# Fitting a Minibinder to a Zn-Dependent Protease

How does a small protein grip a surface that is both oily and charged? Our target, a Zn-dependent protease from unclassified Spartobacteria, presents a helix that mixes leucines with charged residues, beside an exposed strand. Covering nonpolar atoms is generally favorable, but polar groups that lose their water need new partners.

The target sequence: MKFDGDINAPFSHLLRLAEDELLDTLTALPAEICETLRSVPVILEEFPSPEALDDGIADDQLGVFEGGTTADSGIPQPPRIVLWLGNLWDMCEADEAAYREEVRVTLLHEFGHFLGWDEADLFDRGLE

The starting minibinder, 86 residues long: MKIYEFKREDIDNDEAYDFVYDSIERIAEKLGNVESVEIKVVENDKYIYVYVRIKSKNDDDDDDYYLVYEFDKDSKGPSKKLILFR

A model of the two together, with the target as the first chain:
Amino acid sequence: MKFDGDINAPFSHLLRLAEDELLDTLTALPAEICETLRSVPVILEEFPSPEALDDGIADDQLGVFEGGTTADSGIPQPPRIVLWLGNLWDMCEADEAAYREEVRVTLLHEFGHFLGWDEADLFDRGLE
Amino acid sequence: MKIYEFKREDIDNDEAYDFVYDSIERIAEKLGNVESVEIKVVENDKYIYVYVRIKSKNDDDDDDYYLVYEFDKDSKGPSKKLILFR
Repeated sequence: MKFDGDINAPFSHLLRLAEDELLDTLTALPAEICETLRSVPVILEEFPSPEALDDGIADDQLGVFEGGTTADSGIPQPPRIVLWLGNLWDMCEADEAAYREEVRVTLLHEFGHFLGWDEADLFDRGLE
Repeated sequence: MKIYEFKREDIDNDEAYDFVYDSIERIAEKLGNVESVEIKVVENDKYIYVYVRIKSKNDDDDDDYYLVYEFDKDSKGPSKKLILFR
């Protein structure tokens, strides 16, 4: 709780919280879904890189799924999920409990894209 | 259980060492059945990369957790990514 409410919390703190939440989420998922999610690297960054911005990522974007979906086996690029923890922290106004919840929701939202779910599917599952 | 294969002098950034060690301990506590932890450090002019493999013992299956921490030498602290994959 040392940084709860601190808008200037160091990235290392945000990373620790996200790491804990990622593990909690993985261990709470049904085994078949967990096994699929574990096949996709999750990259944790503070803010979008200049290269990401040039590629069209918004500067306040929370996450992205890149690469082929489970329904598209012909794509040469490997799948990955990126979460921008600084943007998540800012959106949650430095509330640690809200931040952890948003990390989980954003992760599962991007994971839904890996599974080939559209936005209506994600909405129906409460991942918006 | 604390098994790693690098020495303190292999990372000359105290924050990187402390962060990774603390992270491994927290993860091992959450997993409960950690069989081994392997650590490999790779370094270039700009970054220190710490590769971590945590092997967790489950009933009939072994689980592997792979983590990569990147530390920017110029910022003198963690600036970086956690990559979790099989």

Every structure and binding verdict here is computed, and none has been checked by experiment. Each candidate makes substitutions in the parent sequence, meaning the best binder so far.

## Candidate 1

Problem: Binder F19 rests on target S12, L15 and R16, I83 on target I43, and R86 on target E35 and R38. How do F19L, I83T and R86L look for binding?

Solution: Poor; predicted binding deteriorates. L86 gains backbone hydrogen bonding to target R38, but L19 keeps only target S12, and T83 moves to target P41. Lost nonpolar contact may outweigh the gain.

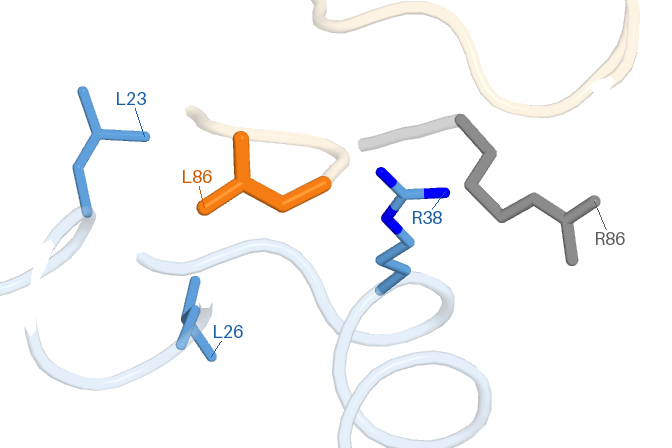
R86L near target L23, L26 and R38, with the old side chain in gray (overlaid on the new pose), the new in orange and target residues in blue. These views use one predicted model apiece and draw its polar contacts as dashes; the text goes by what most predictions agree on, which may be fewer bonds.

## Candidate 2

Problem: On the binder's fourth strand, K81 contacts target E45, I83 target I43, and R86 target E35 and R38. Do K81G, I83L and R86Q compromise binding relative to the parent sequence?

Solution: No, they are a predicted improvement and are carried forward. G81 and L83 form backbone hydrogen bonds with target L44 and V42, and L83 reaches target L22. Q86 only grazes target R38, without the former like charge. Better strand pairing and less repulsion could both contribute.

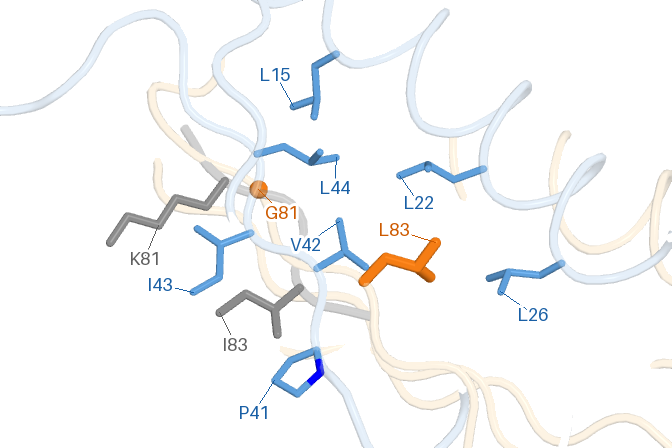
I83L and K81G beside target L22, V42, I43 and L44.

## Candidate 3

Problem: Binder S79 grazes target F11, K80 forms a salt bridge with target E45, and F85 lies against target L26 and R38. Would S79T, K80R and F85I be worth keeping?

Solution: Yes, modelled binding improves, and this becomes the parent sequence. R80 keeps the bridge and adds target I43, I85 retains target L26, and T79 still only grazes. Binder L83 also gains target L23. Broader packing along the strand is a plausible reason.

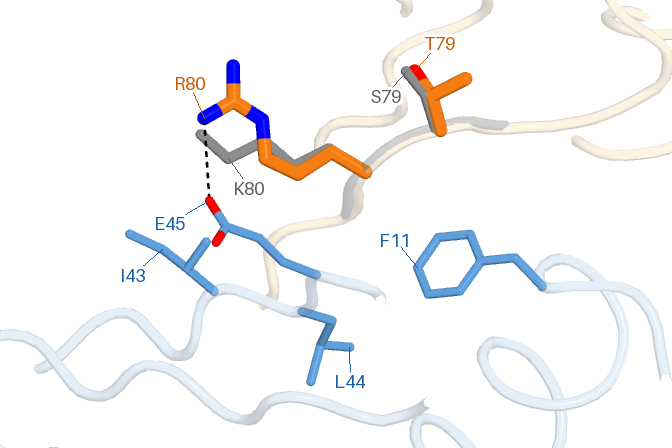
K80R and S79T with target F11, I43, L44 and E45.

## Candidate 4

Problem: E25 in the binder's helix and R53 and K55 in its second strand make no lasting target contact. How do E25K, R53H and K55R look?

Solution: Promising: predicted binding improves, and all three are kept. The new residues make no lasting contact either, so the interface contacts do not explain the gain.

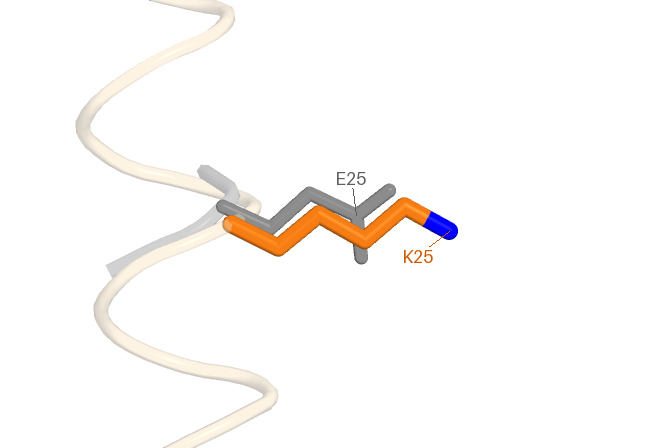
E25K, with no target residue near enough to draw.

## Candidate 5

Problem: Binder F19 covers target S12, L15 and R16, while R26 and K30 form salt bridges with target D20 and D24, respectively. Do F19L, R26K and K30R compromise binding?

Solution: Yes, in the prediction they do. Both bridges survive, but L19 touches only target R16, K26 loses that same arginine, and R30 leaves target D20. Preserving charge apparently cannot make up for thinner packing.

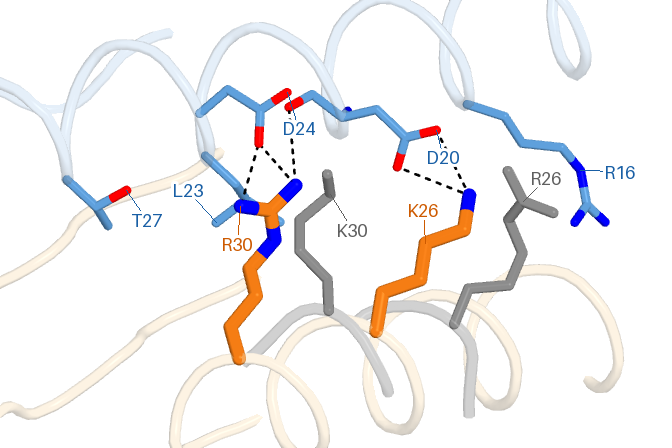
K30R and R26K facing target R16, D20, L23 and D24.

## Candidate 6

Problem: Binder Y69 lies on target L15 and hydrogen-bonds to target E19; P78 touches target S12 and L15; T79 grazes target F11. Are Y69R, P78V and T79I worth adopting?

Solution: No, computed binding declines. R69 forms a salt bridge with target E19 and V78 adds target F11, yet binder F19 loses target S12 and L15. The new contacts may come at this neighbor's expense.

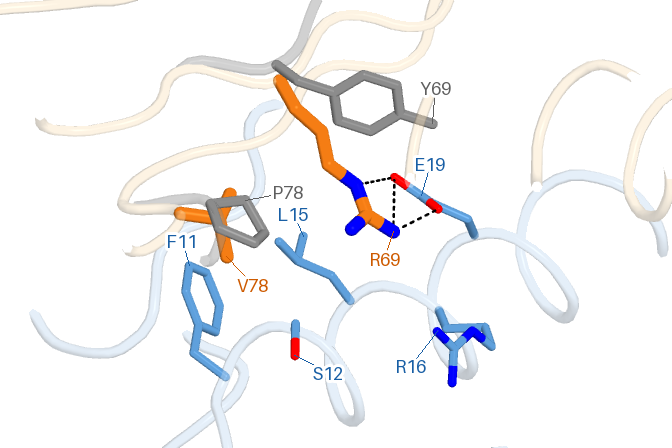
Y69R and P78V near target F11, S12, L15 and E19.

## Candidate 7

Problem: Binder F19 and Y69 together cover target S12, L15, R16 and E19, while L84 sits on target S39, V40 and P41. How do F19E, Y69A and L84W look?

Solution: Very poor; predicted binding deteriorates sharply. No reliable pose emerges, so the new contacts are unknown. Removing two aromatic rings from the interface while enlarging position 84 may spoil the fit.

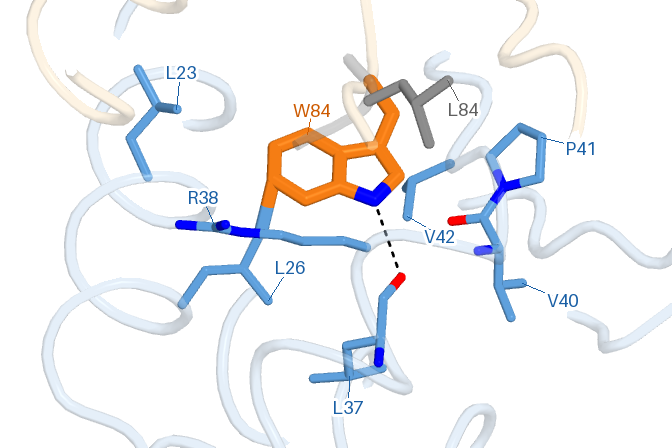
L84W with target R38, V40, P41 and V42.

## Candidate 8

Problem: Binder Y69 engages target L15 and E19, L83 target L22 and L23, and L84 target S39 through P41. Do Y69S, L83E and L84I compromise binding?

Solution: Yes, predicted binding suffers severely. The pose shifts, S69 has no steady partner, and I84 merely brushes target P41. E83 keeps its backbone bond to target V42 but loses both leucines, which probably make poor company for a carboxylate.

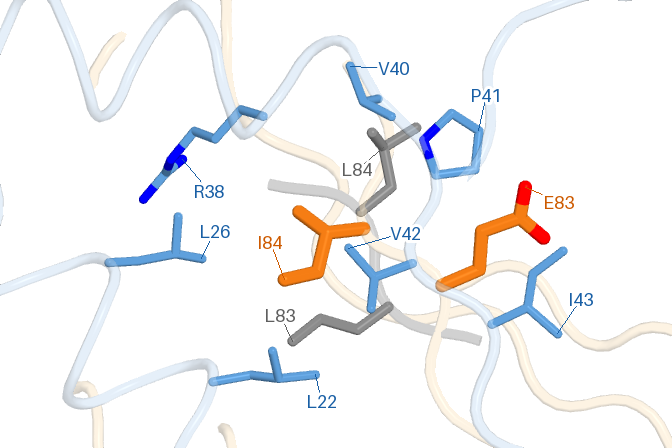
L83E and L84I beside target L22, V40, P41 and V42.

## Candidate 9

Problem: Binder Y65 leans on target L23, T79 grazes target F11, and L84 spans target S39 through P41. Would Y65K, T79V and L84V be worth keeping?

Solution: No, modelled binding declines. K65 scarcely reaches target L23 and V84 loses target V40. Binder I85 gains a backbone bond to target S39, but the reduced nonpolar coverage seems to matter more.

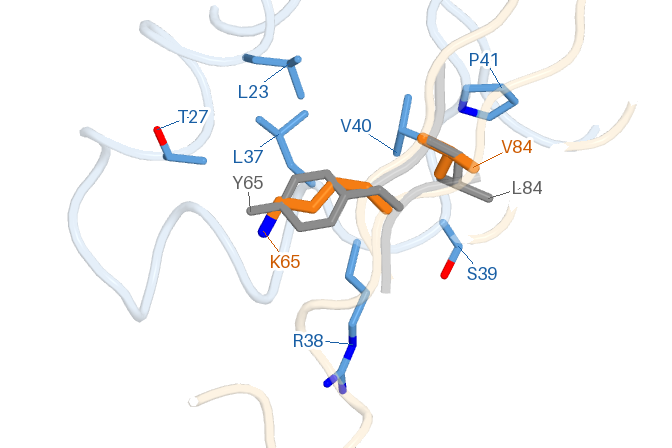
L84V and Y65K near target L23, S39, V40 and P41.

## Candidate 10

Problem: Binder F19 covers target S12, L15 and R16; R26 and R80 pair with the target acids D20 and E45. How do F19L, R26K and R80Q look?

Solution: Poor; binding is expected to weaken. L19 holds only target R16, K26 touches target D20 without a salt bridge, and Q80 offers target E45 a neutral hydrogen bond. Losses in packing and charge pairing probably add up.

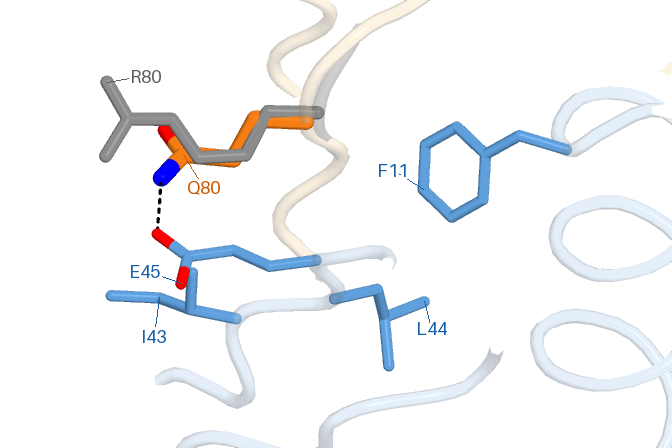
R80Q with target F11, I43, L44 and E45.

## Candidate 11

Problem: Binder S23 skims target E19, P78 touches target S12 and L15, and R80 holds target I43 and E45. Do S23E, P78H and R80N compromise binding?

Solution: Yes, by a large predicted margin. E23 bridges to target R16 but sits near the negative target E19. H78 trades target L15 for F11, and N80 loses both of the arginine's partners. Repulsion may compound the lost strand contacts.

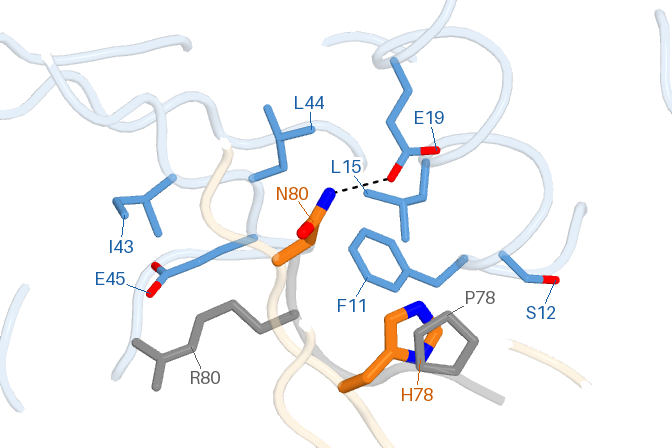
R80N and P78H among target F11, S12, L15, I43 and E45.

## Candidate 12

Problem: Binder I27 meets target L23, R80 target I43 and E45, and L84 target S39 through P41. Do I27V, R80Y and L84S deserve a place?

Solution: No, computed binding falls. V27 and Y80 keep their neighbors, but tyrosine cannot supply the salt bridge, and S84 retains only target P41. Either loss could be responsible.

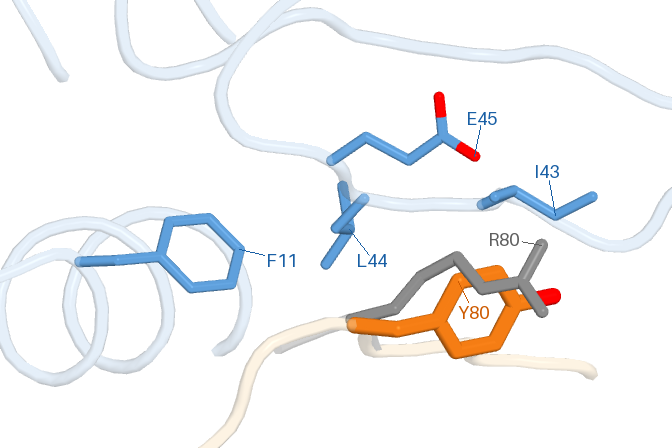
R80Y beside target F11, I43, L44 and E45.

## Candidate 13

Problem: Binder R26 bridges to target D20, P78 rests on target S12 and L15, and Q86 grazes target R38. How do R26N, P78D and Q86R look?

Solution: Very poor; predicted binding drops steeply, with no trustworthy pose to inspect. Chemistry suggests three possible costs: a lost salt bridge, an acid near target L15, and renewed positive charge near target R38.

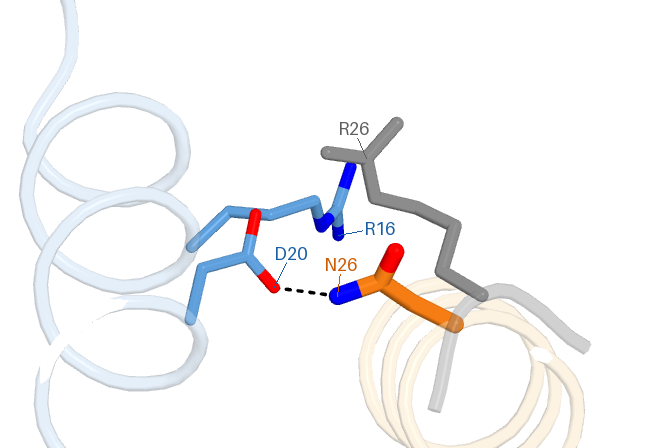
R26N with target R16 and D20.

## Candidate 14

Problem: Binder Y21 has no lasting target contact, Y69 engages target L15 and E19, and T79 grazes target F11. Do Y21R, Y69R and T79V compromise binding?

Solution: Yes, modelled binding is weaker. R69 again bridges to target E19, and binder F19 again loses target S12 and L15, this time with binder P78 unchanged. Binder L83 also loses target L22. The arginine may be disturbing nearby packing.

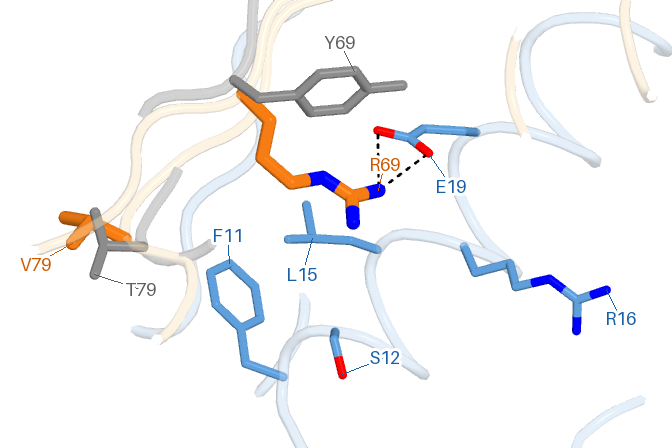
Y69R and T79V near target F11, S12, L15 and E19.

## Candidate 15

Problem: Binder K30 bridges to target D24, G81 pairs with the backbone of target L44, and L83 nestles against target L22 and L23. Would K30N, G81D and L83Y be worth keeping?

Solution: No, predicted binding declines greatly. The backbone bonds persist, but N30 loses the bridge, Y83 loses target L23, and D81 brings negative charge near target E19. Strand pairing alone seems unable to offset mismatched side chains.

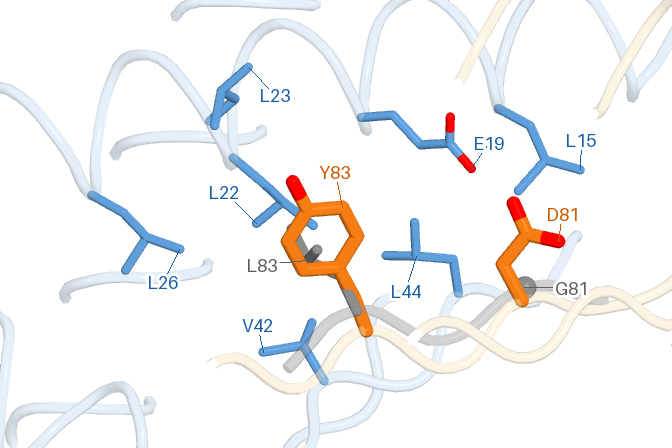
L83Y and G81D among target E19, L22, L23, V42 and L44.

## Candidate 16

Problem: Binder R26 lies along target R16 and bridges to target D20; L83 touches target L22 and L23; L84 covers target S39 through P41. How do R26K, L83V and L84F look?

Solution: Poor; computed binding deteriorates. K26 loses the bridge while staying near the positive target R16, V83 misses target L23, and F84 finds no new partner. Shorter reach at binder positions 26 and 83 may explain it.

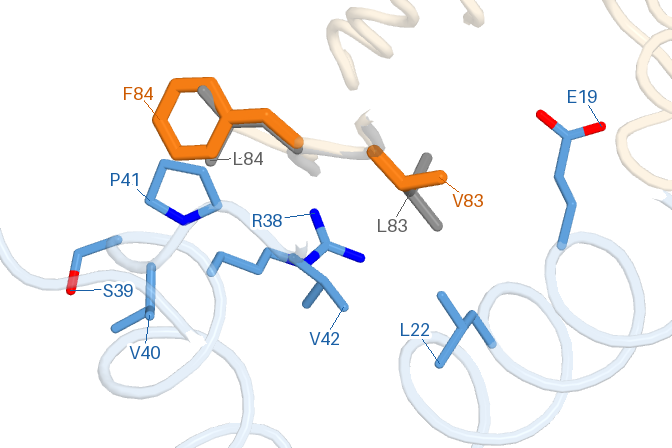
L83V and L84F with target L22, S39, V40, P41 and V42.

## Candidate 17

Problem: Binder R80 bridges to target E45, G81 bonds to the backbone of target L44, and I85 touches target L26. Do R80Y, G81L and I85Y compromise binding?

Solution: Yes, the prediction worsens. L81 adds target L15 and E19, and Y85 adds target C34, but Y80 lacks the bridge. Binder Y69 loses its packing against the very residues L81 gains, suggesting competition for space.

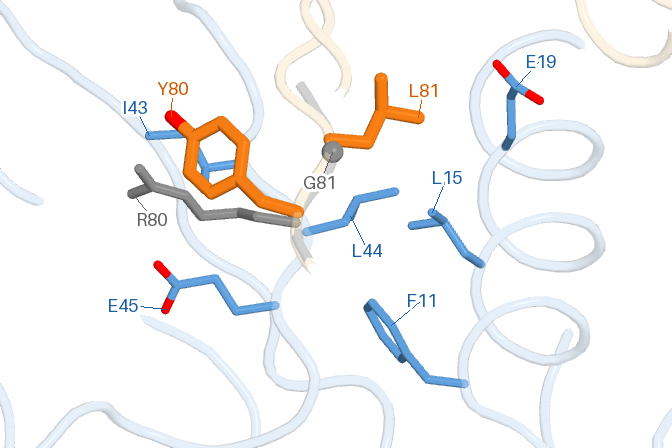
G81L and R80Y near target L15, E19, I43, L44 and E45.

## Candidate 18

Problem: Binder N44, in a loop, has no steady target partner; Y69 contacts target L15 and E19, and P78 target S12 and L15. Are N44D, Y69R and P78V worth adopting?

Solution: No, binding is expected to decline. R69 bridges to target E19 and V78 adds target F11, but binder F19 once more loses target S12 and L15. That recurrence casts suspicion on Y69R, although it is never tested alone.

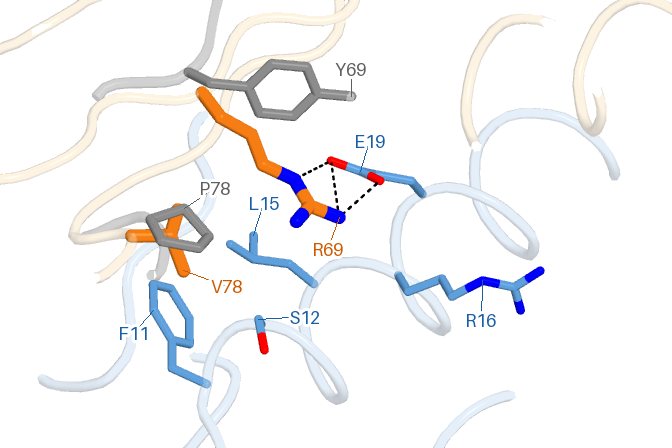
Y69R and P78V beside target F11, S12, L15, R16 and E19.

## Candidate 19

Problem: Binder F19 covers target S12, L15 and R16, R26 bridges to target D20, and Y65 leans on target L23. How do F19T, R26Q and Y65F look?

Solution: Poor; predicted binding deteriorates. F65 keeps target L23, but T19 only brushes target S12, and Q26 exchanges its bridge for a hydrogen bond to the backbone of target R16. Binder K30 takes up a bridge to target D20, apparently too little compensation.

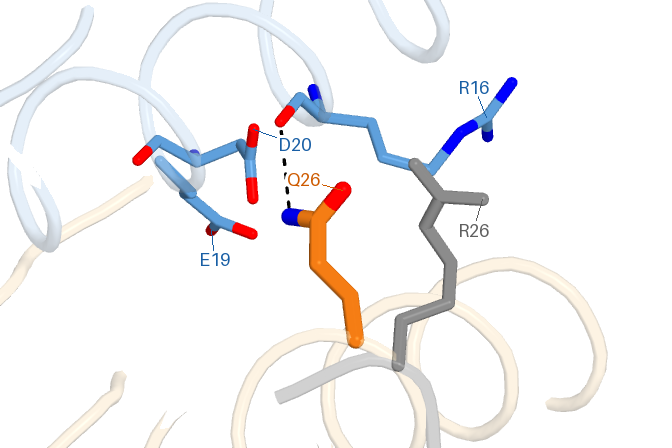
R26Q facing target R16, E19 and D20.

## What the predictions favor

Candidate 4 is the best design, with far better predicted binding than the start and a confidently modelled interface. It carries E25K, R53H, K55R, S79T, K80R, K81G, I83L, F85I and R86Q.

Its sequence: MKIYEFKREDIDNDEAYDFVYDSIKRIAEKLGNVESVEIKVVENDKYIYVYVHIRSKNDDDDDDYYLVYEFDKDSKGPTRGLLLIQ

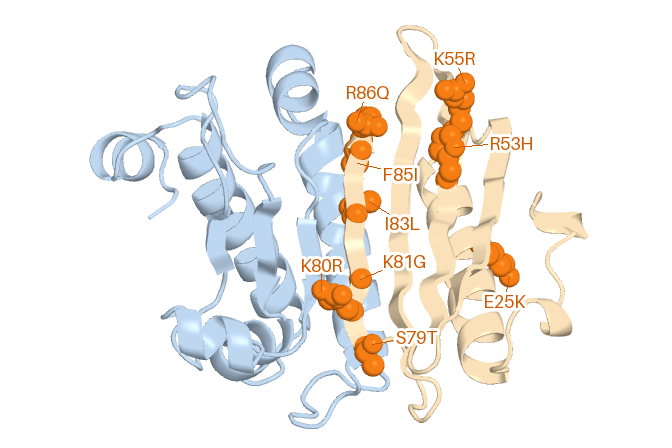
The final complex, with the target in pale blue, the binder in pale orange and side chains that differ from the start as orange spheres.

Because the substitutions arrive in groups, preferences at single positions are inferences. Along the binder's fourth strand, the predictions favor backbone pairing with target V42 and L44. Glycine at 81 leaves room for its neighbors, and arginine at 80 both covers target I43 and pairs with target E45. Aliphatic side chains follow: L83 against target L22 and L23, L84 over the target's S39–P41 loop, and I85 against target L26.

Against the target helix, they favor aromatic rings at binder 19 and 69, joined by P78 around target L15, with the Y69 hydroxyl serving target E19. Binder I27 and Y65 cover target L23, while binder D22, R26 and K30 supply opposite charges to target R16, D20 and D24.

They disfavor shrinking binder F19 or L84, putting arginine at 69, removing the positive charges at 26, 30 or 80, and placing acids beside the target's leucines or its E19. Above all, they favor keeping nonpolar packing intact, since a new salt bridge repeatedly fails to improve a candidate that gives that packing up.